User: What surface of its target, a nucleotidyltransferase, does this nanobody cover?

Target: MTQLLDPPQPLEVEVDDAGQPRHVQGRPLAGPVRPVVRWIIEVDWWTSSPVSREYWRVLLRERLMCEIYRDRAGGAWYLERVYD

Starting nanobody: QVQLVESGGGLVQPGGSLRLSCAASGFTGSIGIGNWYRQVPGQGLEWVTSILTSGKTDYADSVKGRFTVSRDNPKSTVSLQMNSLKPEDTGVYYCMAEEASSGYPAHWGQGTQVTVSS

Predicted complex (target, then binder):
């Protein structure tokens, strides 16, 4: 079962020296994450509201696949999708 | 070769305490993020706590206030102080940690049994 979070939920994310996410804190989800795949989304760059996001698919607590992203403009992280 | 070894498990009465230790060997540098998981009989693997390279800690709700994770980088160890133990804390406790320098796939120990029973 897949759940898209709308709006995406804020997270605190710890990254390693290579910038890979390794731990998340947020409600109700917290714990270690294993980074699986990374991709970048850049849209609306020609407007006054550009979107630039670094996405990661991660395995939380060795159990729960999630998609999280960092807003590259402000550096904040969000939980967008959960696969359970 | 890289190895994690847990120790300190045993049998304890409810309300008792145990201290678990996880010793790393063969790591190129210090331990990165250190983690404890447990396997409870009849349940899946459960995250217990993490200690980050900064020393910041995080705990599952079921153990907050009773368990304290700590690290000793010169000795390449992560420890778990478990107080006010309950029968539901019974299980095999596994250390899982990464090398600080690589951000590399984590390594797992073989586990140590903790049994809380009267």
């Amino acid at each position: 079962m897949t759940q898209l979070l709308d709006p995406p939920q804020p997270l605190e994310v710890e990254v390693d020296d290579a910038g890979q996410p390794r731990h998340v804190q947020g409600r109700p989800l917290a714990g270690p994450v294993r980074p699986v795949v990374r991709w970048i989304i850049e849209v609306d760059w020609w407007t006054s509201s550009p979107v630039s996001r670094e996405y990661w698919r991660v395995l939380l607590r060795e159990r729960l696949m999630c998609e999280i992203y960092r807003d590259r403009a402000g550096g904040a992280w969000y939980l967008e999708r959960v696969y359970d | 070769q890289v190895q994690l070894v847990e120790s300190g498990g045993g049998l304890v009465q409810p309300g008792g305490s145990l201290r678990l230790s996880c010793a790393a060997s063969g790591f190129t540098g210090s331990i990165g993020i250190g983690n404890w998981y447990r396997q409870v009989p009849g349940q899946g693997l459960e995250w217990v706590t993490s200690i980050l390279t900064s020393g910041k800690t995080d705990y599952a709700d079921s153990v907050k206030g009773r368990f304290t994770v700590s690290r000793d980088n010169p000795k390449s160890t992560v420890s778990l102080q478990m107080n006010s133990l309950k029968p539901e804390d019974t299980g095999v406790y596994y250390c899982m940690a990464e090398e600080a320098s690589s951000g590399y796939p984590a390594h797992w120990g073989q586990g140590t049994q903790v049994t809380v029973s009267s």

Expert: It covers a patch made mostly of strands, with target Arg22, His23 and Pro32 flanked by Glu12, Glu14, Gln25, Arg61 and Glu62. Numbering is sequential along each chain, with no antibody scheme. The structures and binding outcomes here are predictions, with no affinity measurements behind them.

User: What happens with glutamine in place of the nanobody's Ile33 and glycine in place of Ser101?

Expert: This mutant is computed to be favorable and becomes the running best. In CDR1, Ile33 only rests against target Arg22, whereas glutamine also hydrogen-bonds to that residue's backbone and to target His23. In CDR3, Gly101 grazes target Asp17, and binder Tyr104 gains contact with target Pro35. The hydrogen bonds are a plausible cause, though neither mutation is tried alone.

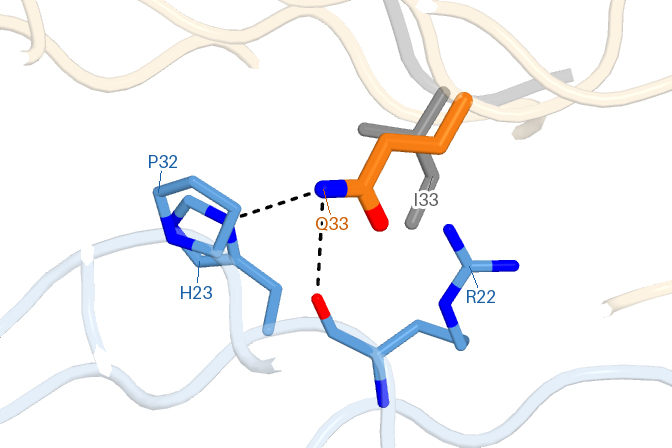
Glutamine in place of Ile33 near target Arg22, His23 and Pro32, with the old side chain gray, the new one orange and target residues blue. Throughout, dashed lines are the polar contacts of just the one model drawn; the text counts only contacts that most of the models share.

User: And glycine in place of Asp58, with arginine in place of Tyr104?

Expert: The pair is computed to be unfavorable. Asp58 in CDR2 hydrogen-bonds to target His23, which glycine only brushes. Tyr104 lies against target Arg22, Arg34 and Pro35, while the arginine finds no lasting partner. Either loss could matter.

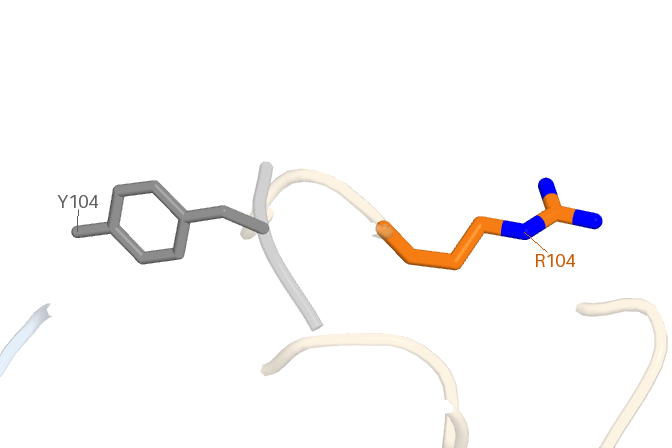
Arginine in place of Tyr104, with the old binder overlaid on the new pose.

User: What about glycine in place of Ser102?

Expert: It is computed to be neutral, so the running best stands. Neither residue keeps a hold on the target from this CDR3 position.

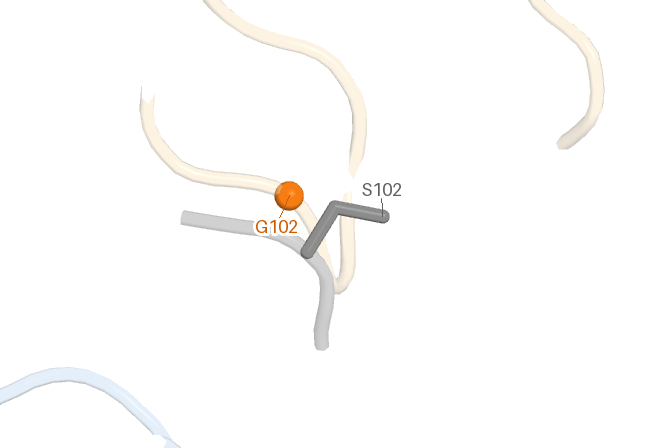
Glycine in place of Ser102, with no target residue close enough to draw.

User: Threonine in place of Ser50?

Expert: The computed outcome is essentially unchanged, and serine stays. It skims target His23 and Pro32 from CDR2. Threonine, one methyl larger, settles against His23, as does binder Trp47, with no evident benefit.

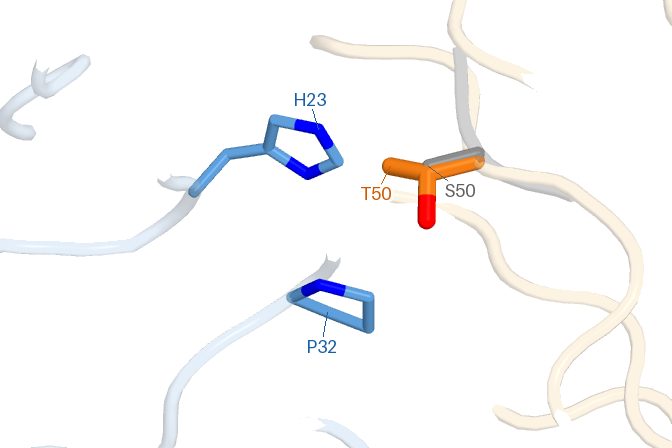
Threonine in place of Ser50, beside target His23 and Pro32.

User: How does threonine in place of Glu98 fare?

Expert: It is computed to be strongly unfavorable. Glu98 in CDR3 forms a salt bridge with target Arg22, which a short, uncharged threonine cannot do. The mutant has no reliable predicted placement, so blaming the lost charge is an inference.

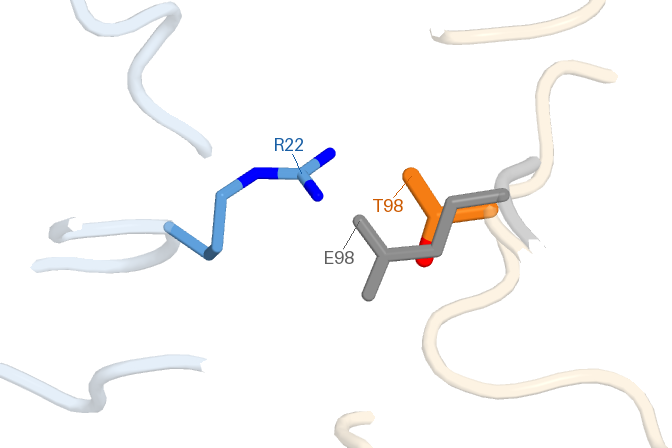
Threonine in place of Glu98 near target Arg22, overlaid on the earlier pose.

User: Tyrosine in place of Leu52?

Expert: This mutation is computed to be highly unfavorable. Leu52 in CDR2 nestles against target Glu14 and His23. With tyrosine the binding arrangement becomes uncertain, perhaps because the ring fits that space poorly.

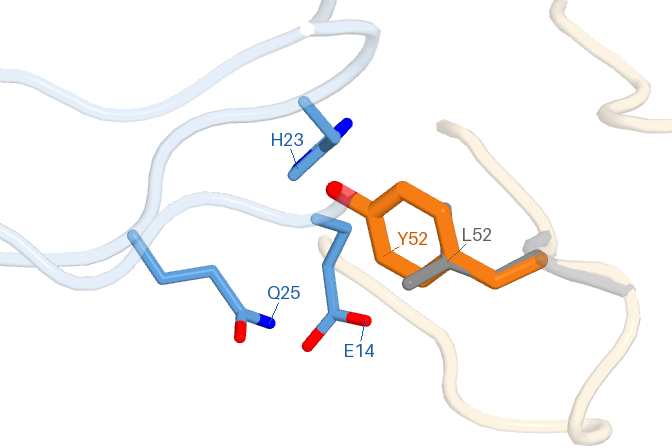
Tyrosine in place of Leu52 near target Glu14, His23 and Gln25, overlaid on the earlier pose.

User: Suppose we have tyrosine in place of Ser50 and glycine in place of Glu98.

Expert: Together they are computed to be very unfavorable, with no dependable docking. Glycine removes the charge facing target Arg22, which may be enough. Tyrosine could also crowd target His23 and Pro32.

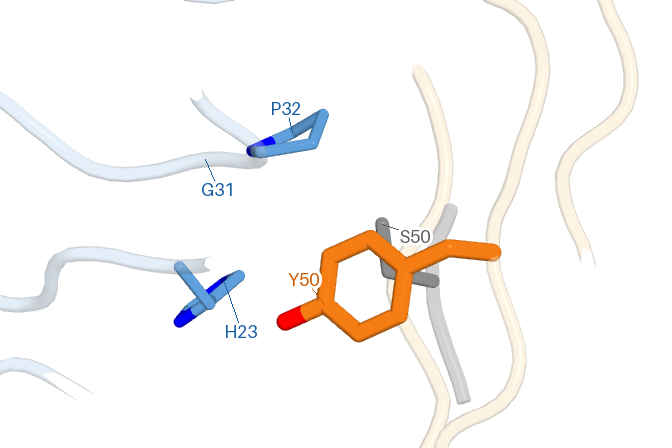
Tyrosine in place of Ser50, near target His23, Gly31 and Pro32.

User: Arginine in place of Gly101?

Expert: The prediction hardly moves, so glycine remains. It grazes target Asp17, but arginine forms no lasting contact despite carrying the opposite charge to that aspartate.

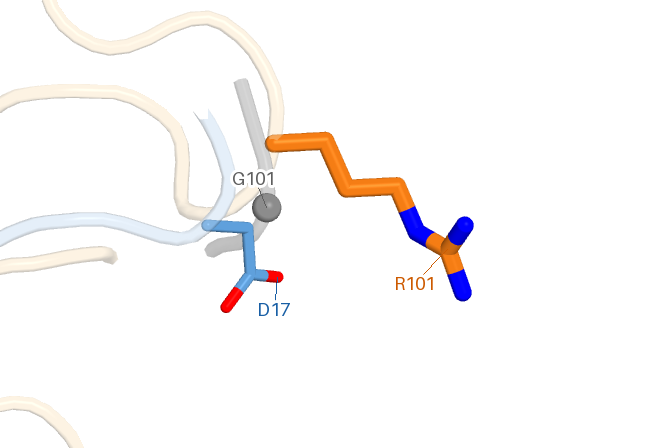
Arginine in place of Gly101, with target Asp17.

User: What does lysine in place of Leu52 do?

Expert: It is computed to be strongly unfavorable. Lysine could in principle pair with target Glu14, yet no convincing complex emerges. Leucine's compact, nonpolar shape probably suits the spot between target Glu14 and His23 better.

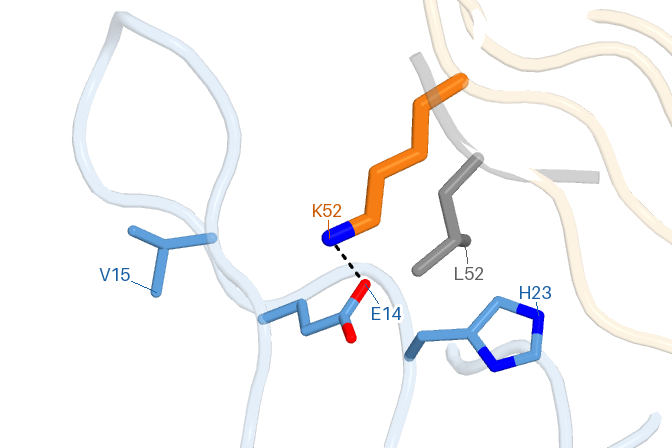
Lysine in place of Leu52, near target Glu14, Val15 and His23.

User: Tryptophan in place of Ser50, plus threonine in place of Asp58?

Expert: This mutant is computed to be very unfavorable, and its position on the target is unresolved. A large ring replaces the small serine beside target His23, and the carboxylate bonded to that histidine disappears. Their effects cannot be separated.

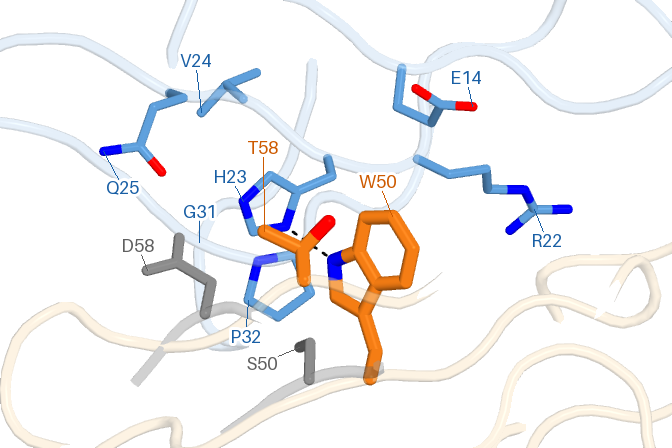
Tryptophan in place of Ser50 and threonine in place of Asp58, near target His23, Gln25 and Pro32.

User: Arginine in place of Ser50, with glutamate in place of Leu52?

Expert: The combination is computed to be highly unfavorable, leaving no trustworthy arrangement. Arginine may be too large beside target His23, and glutamate may repel target Glu14 where leucine fits.

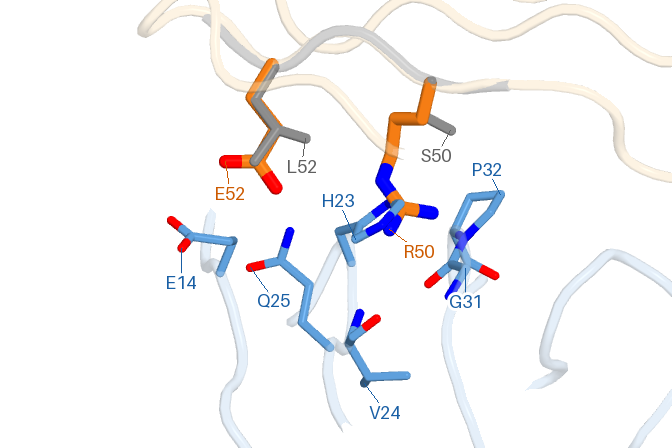
Arginine in place of Ser50 and glutamate in place of Leu52 near target Glu14, His23 and Pro32, overlaid on the earlier pose.

User: How about threonine in place of Ser50 and tryptophan in place of Asp58?

Expert: That is computed to be unfavorable. Tryptophan spreads across target Glu14, His23 and Gln25 but lacks aspartate's hydrogen bond to His23. Binder Trp47 and Lys56 gain contacts, while Asn35, Leu52 and Tyr104 lose theirs with target Pro32, His23 and Arg22, respectively. Since the threonine alone is neutral, tryptophan is the likelier cause.

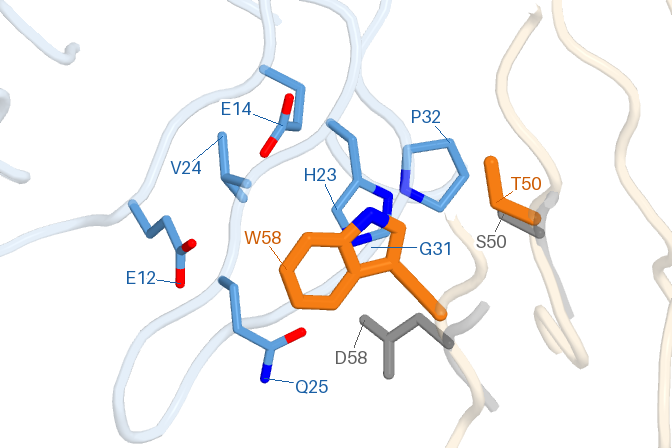
Threonine in place of Ser50 and tryptophan in place of Asp58, near target Glu14, His23 and Gln25.

User: Tyrosine in place of Leu52, along with proline in place of Tyr104?

Expert: These are computed to be strongly unfavorable, with no credible docking. The mutation at 52 does that alone, so little can be said about proline, which removes the ring lying against target Arg22, Arg34 and Pro35.

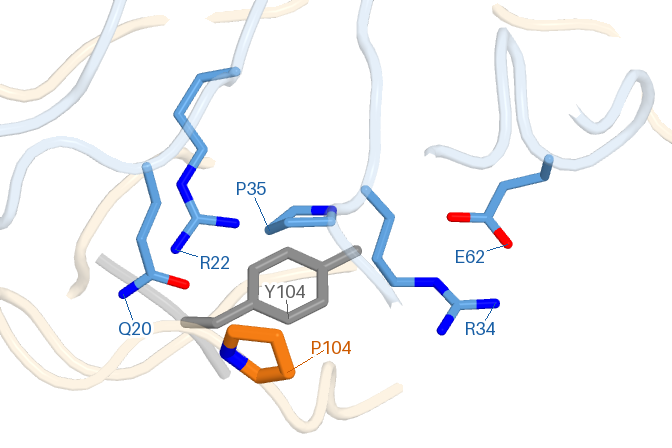
Proline in place of Tyr104, near target Arg22, Arg34 and Pro35.

User: Glycine in place of Ser102, combined with arginine in place of Tyr104?

Expert: This pairing is computed to be favorable and becomes the running best. Arg104 trades tyrosine's contacts for a backbone hydrogen bond with target Arg22. Gly102 now brushes target Asp16, Asp17 and Ala18, and binder Gly103 gains a backbone hydrogen bond with target Asp16, although Glu98 loses its salt bridge. The glycine alone is neutral, so the gain appears to need arginine, perhaps with a more flexible loop. Arginine's earlier setback may therefore reflect the loss of Asp58.

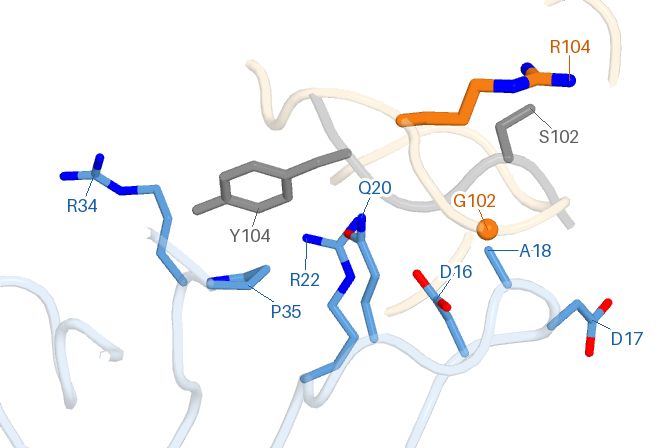
Glycine in place of Ser102 and arginine in place of Tyr104, near target Asp16, Asp17, Ala18 and Arg22.

User: What about aspartate in place of Glu98?

Expert: It is computed to be favorable, giving a new running best. Glu98 now only skims target Arg22, and aspartate restores the salt bridge. The shorter acid seems to suit the altered loop, despite sitting near the like charge of target Asp16.

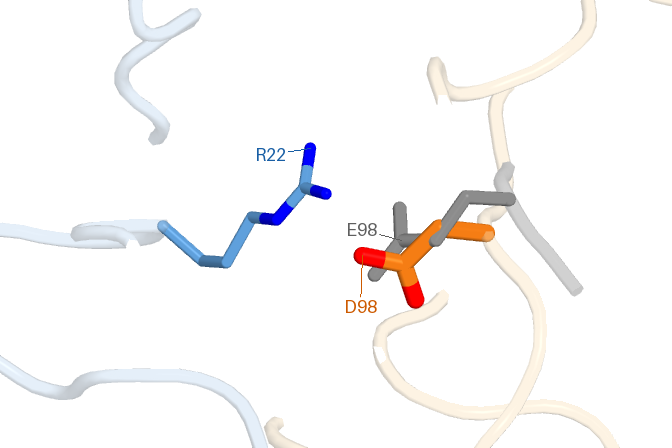
Aspartate in place of Glu98, with target Arg22.

User: Asparagine in place of Asp98, and leucine in place of Gly102?

Expert: The mutant is computed to be very unfavorable, with its placement in doubt. Asparagine gives up the charge that pairs with target Arg22, while leucine adds bulk beside target Asp16, Asp17 and Ala18. Either could be responsible.

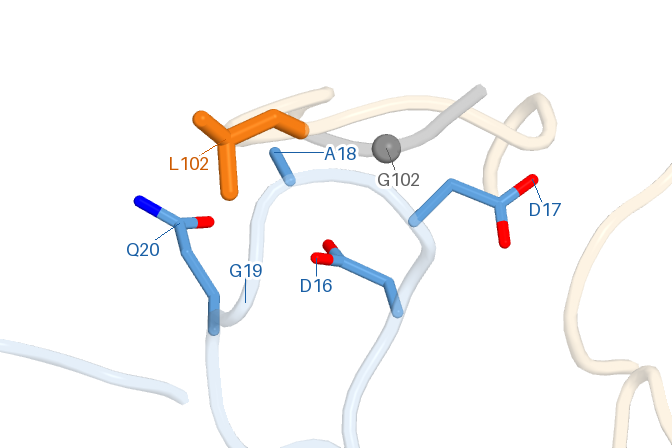
Leucine in place of Gly102 near target Asp16, Asp17 and Ala18, overlaid on the earlier pose.

User: And asparagine in place of Gly103?

Expert: This is computed to be unfavorable. The backbone hydrogen bond with target Asp16 vanishes, and binder Gln33 and Asp98 both lose their grip on target Arg22. Binder Met96 picks up target Glu62, apparently too little to compensate. Glycine may allow a backbone shape that asparagine disfavors.

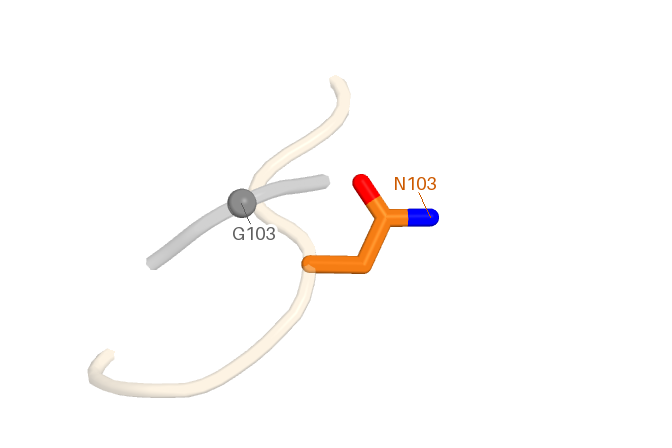
Asparagine in place of Gly103, with the old binder overlaid on the new pose.

User: Which design comes out best overall?

Expert: The one carrying Gln33, Asp98, Gly101, Gly102 and Arg104. It is computed to be far more favorable than the start, with a confidently modelled interface.

Final nanobody: QVQLVESGGGLVQPGGSLRLSCAASGFTGSIGQGNWYRQVPGQGLEWVTSILTSGKTDYADSVKGRFTVSRDNPKSTVSLQMNSLKPEDTGVYYCMADEAGGGRPAHWGQGTQVTVSS

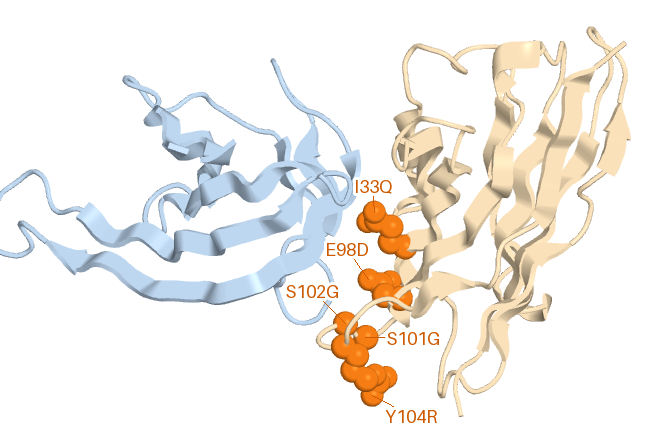
The final complex, with the target pale blue, the binder pale orange and side chains that differ from the start as orange spheres.

User: So what does this target want from a binder?

Expert: The predictions favor surrounding target Arg22 and His23 with polar partners: glutamine at binder position 33, aspartate at 58, an acid at 98 (aspartate in the final loop), and arginine at 104 alongside Gly102. They also favor leucine at 52 against target Glu14 and His23, and glycine at 103 beside target Asp16.

Other modelled contacts go untested by mutation. Binder Lys56 pairs with target Glu12, while Asn35 and the framework aromatics Tyr37, Trp47 and Trp108 together cover target Pro32, Arg61 and Glu62.

The predictions argue against removing the acid at 98, putting a ring or charge at 52, or replacing Asp58 or Gly103. A small residue looks safest at 50, though large ones appear only alongside other mutations.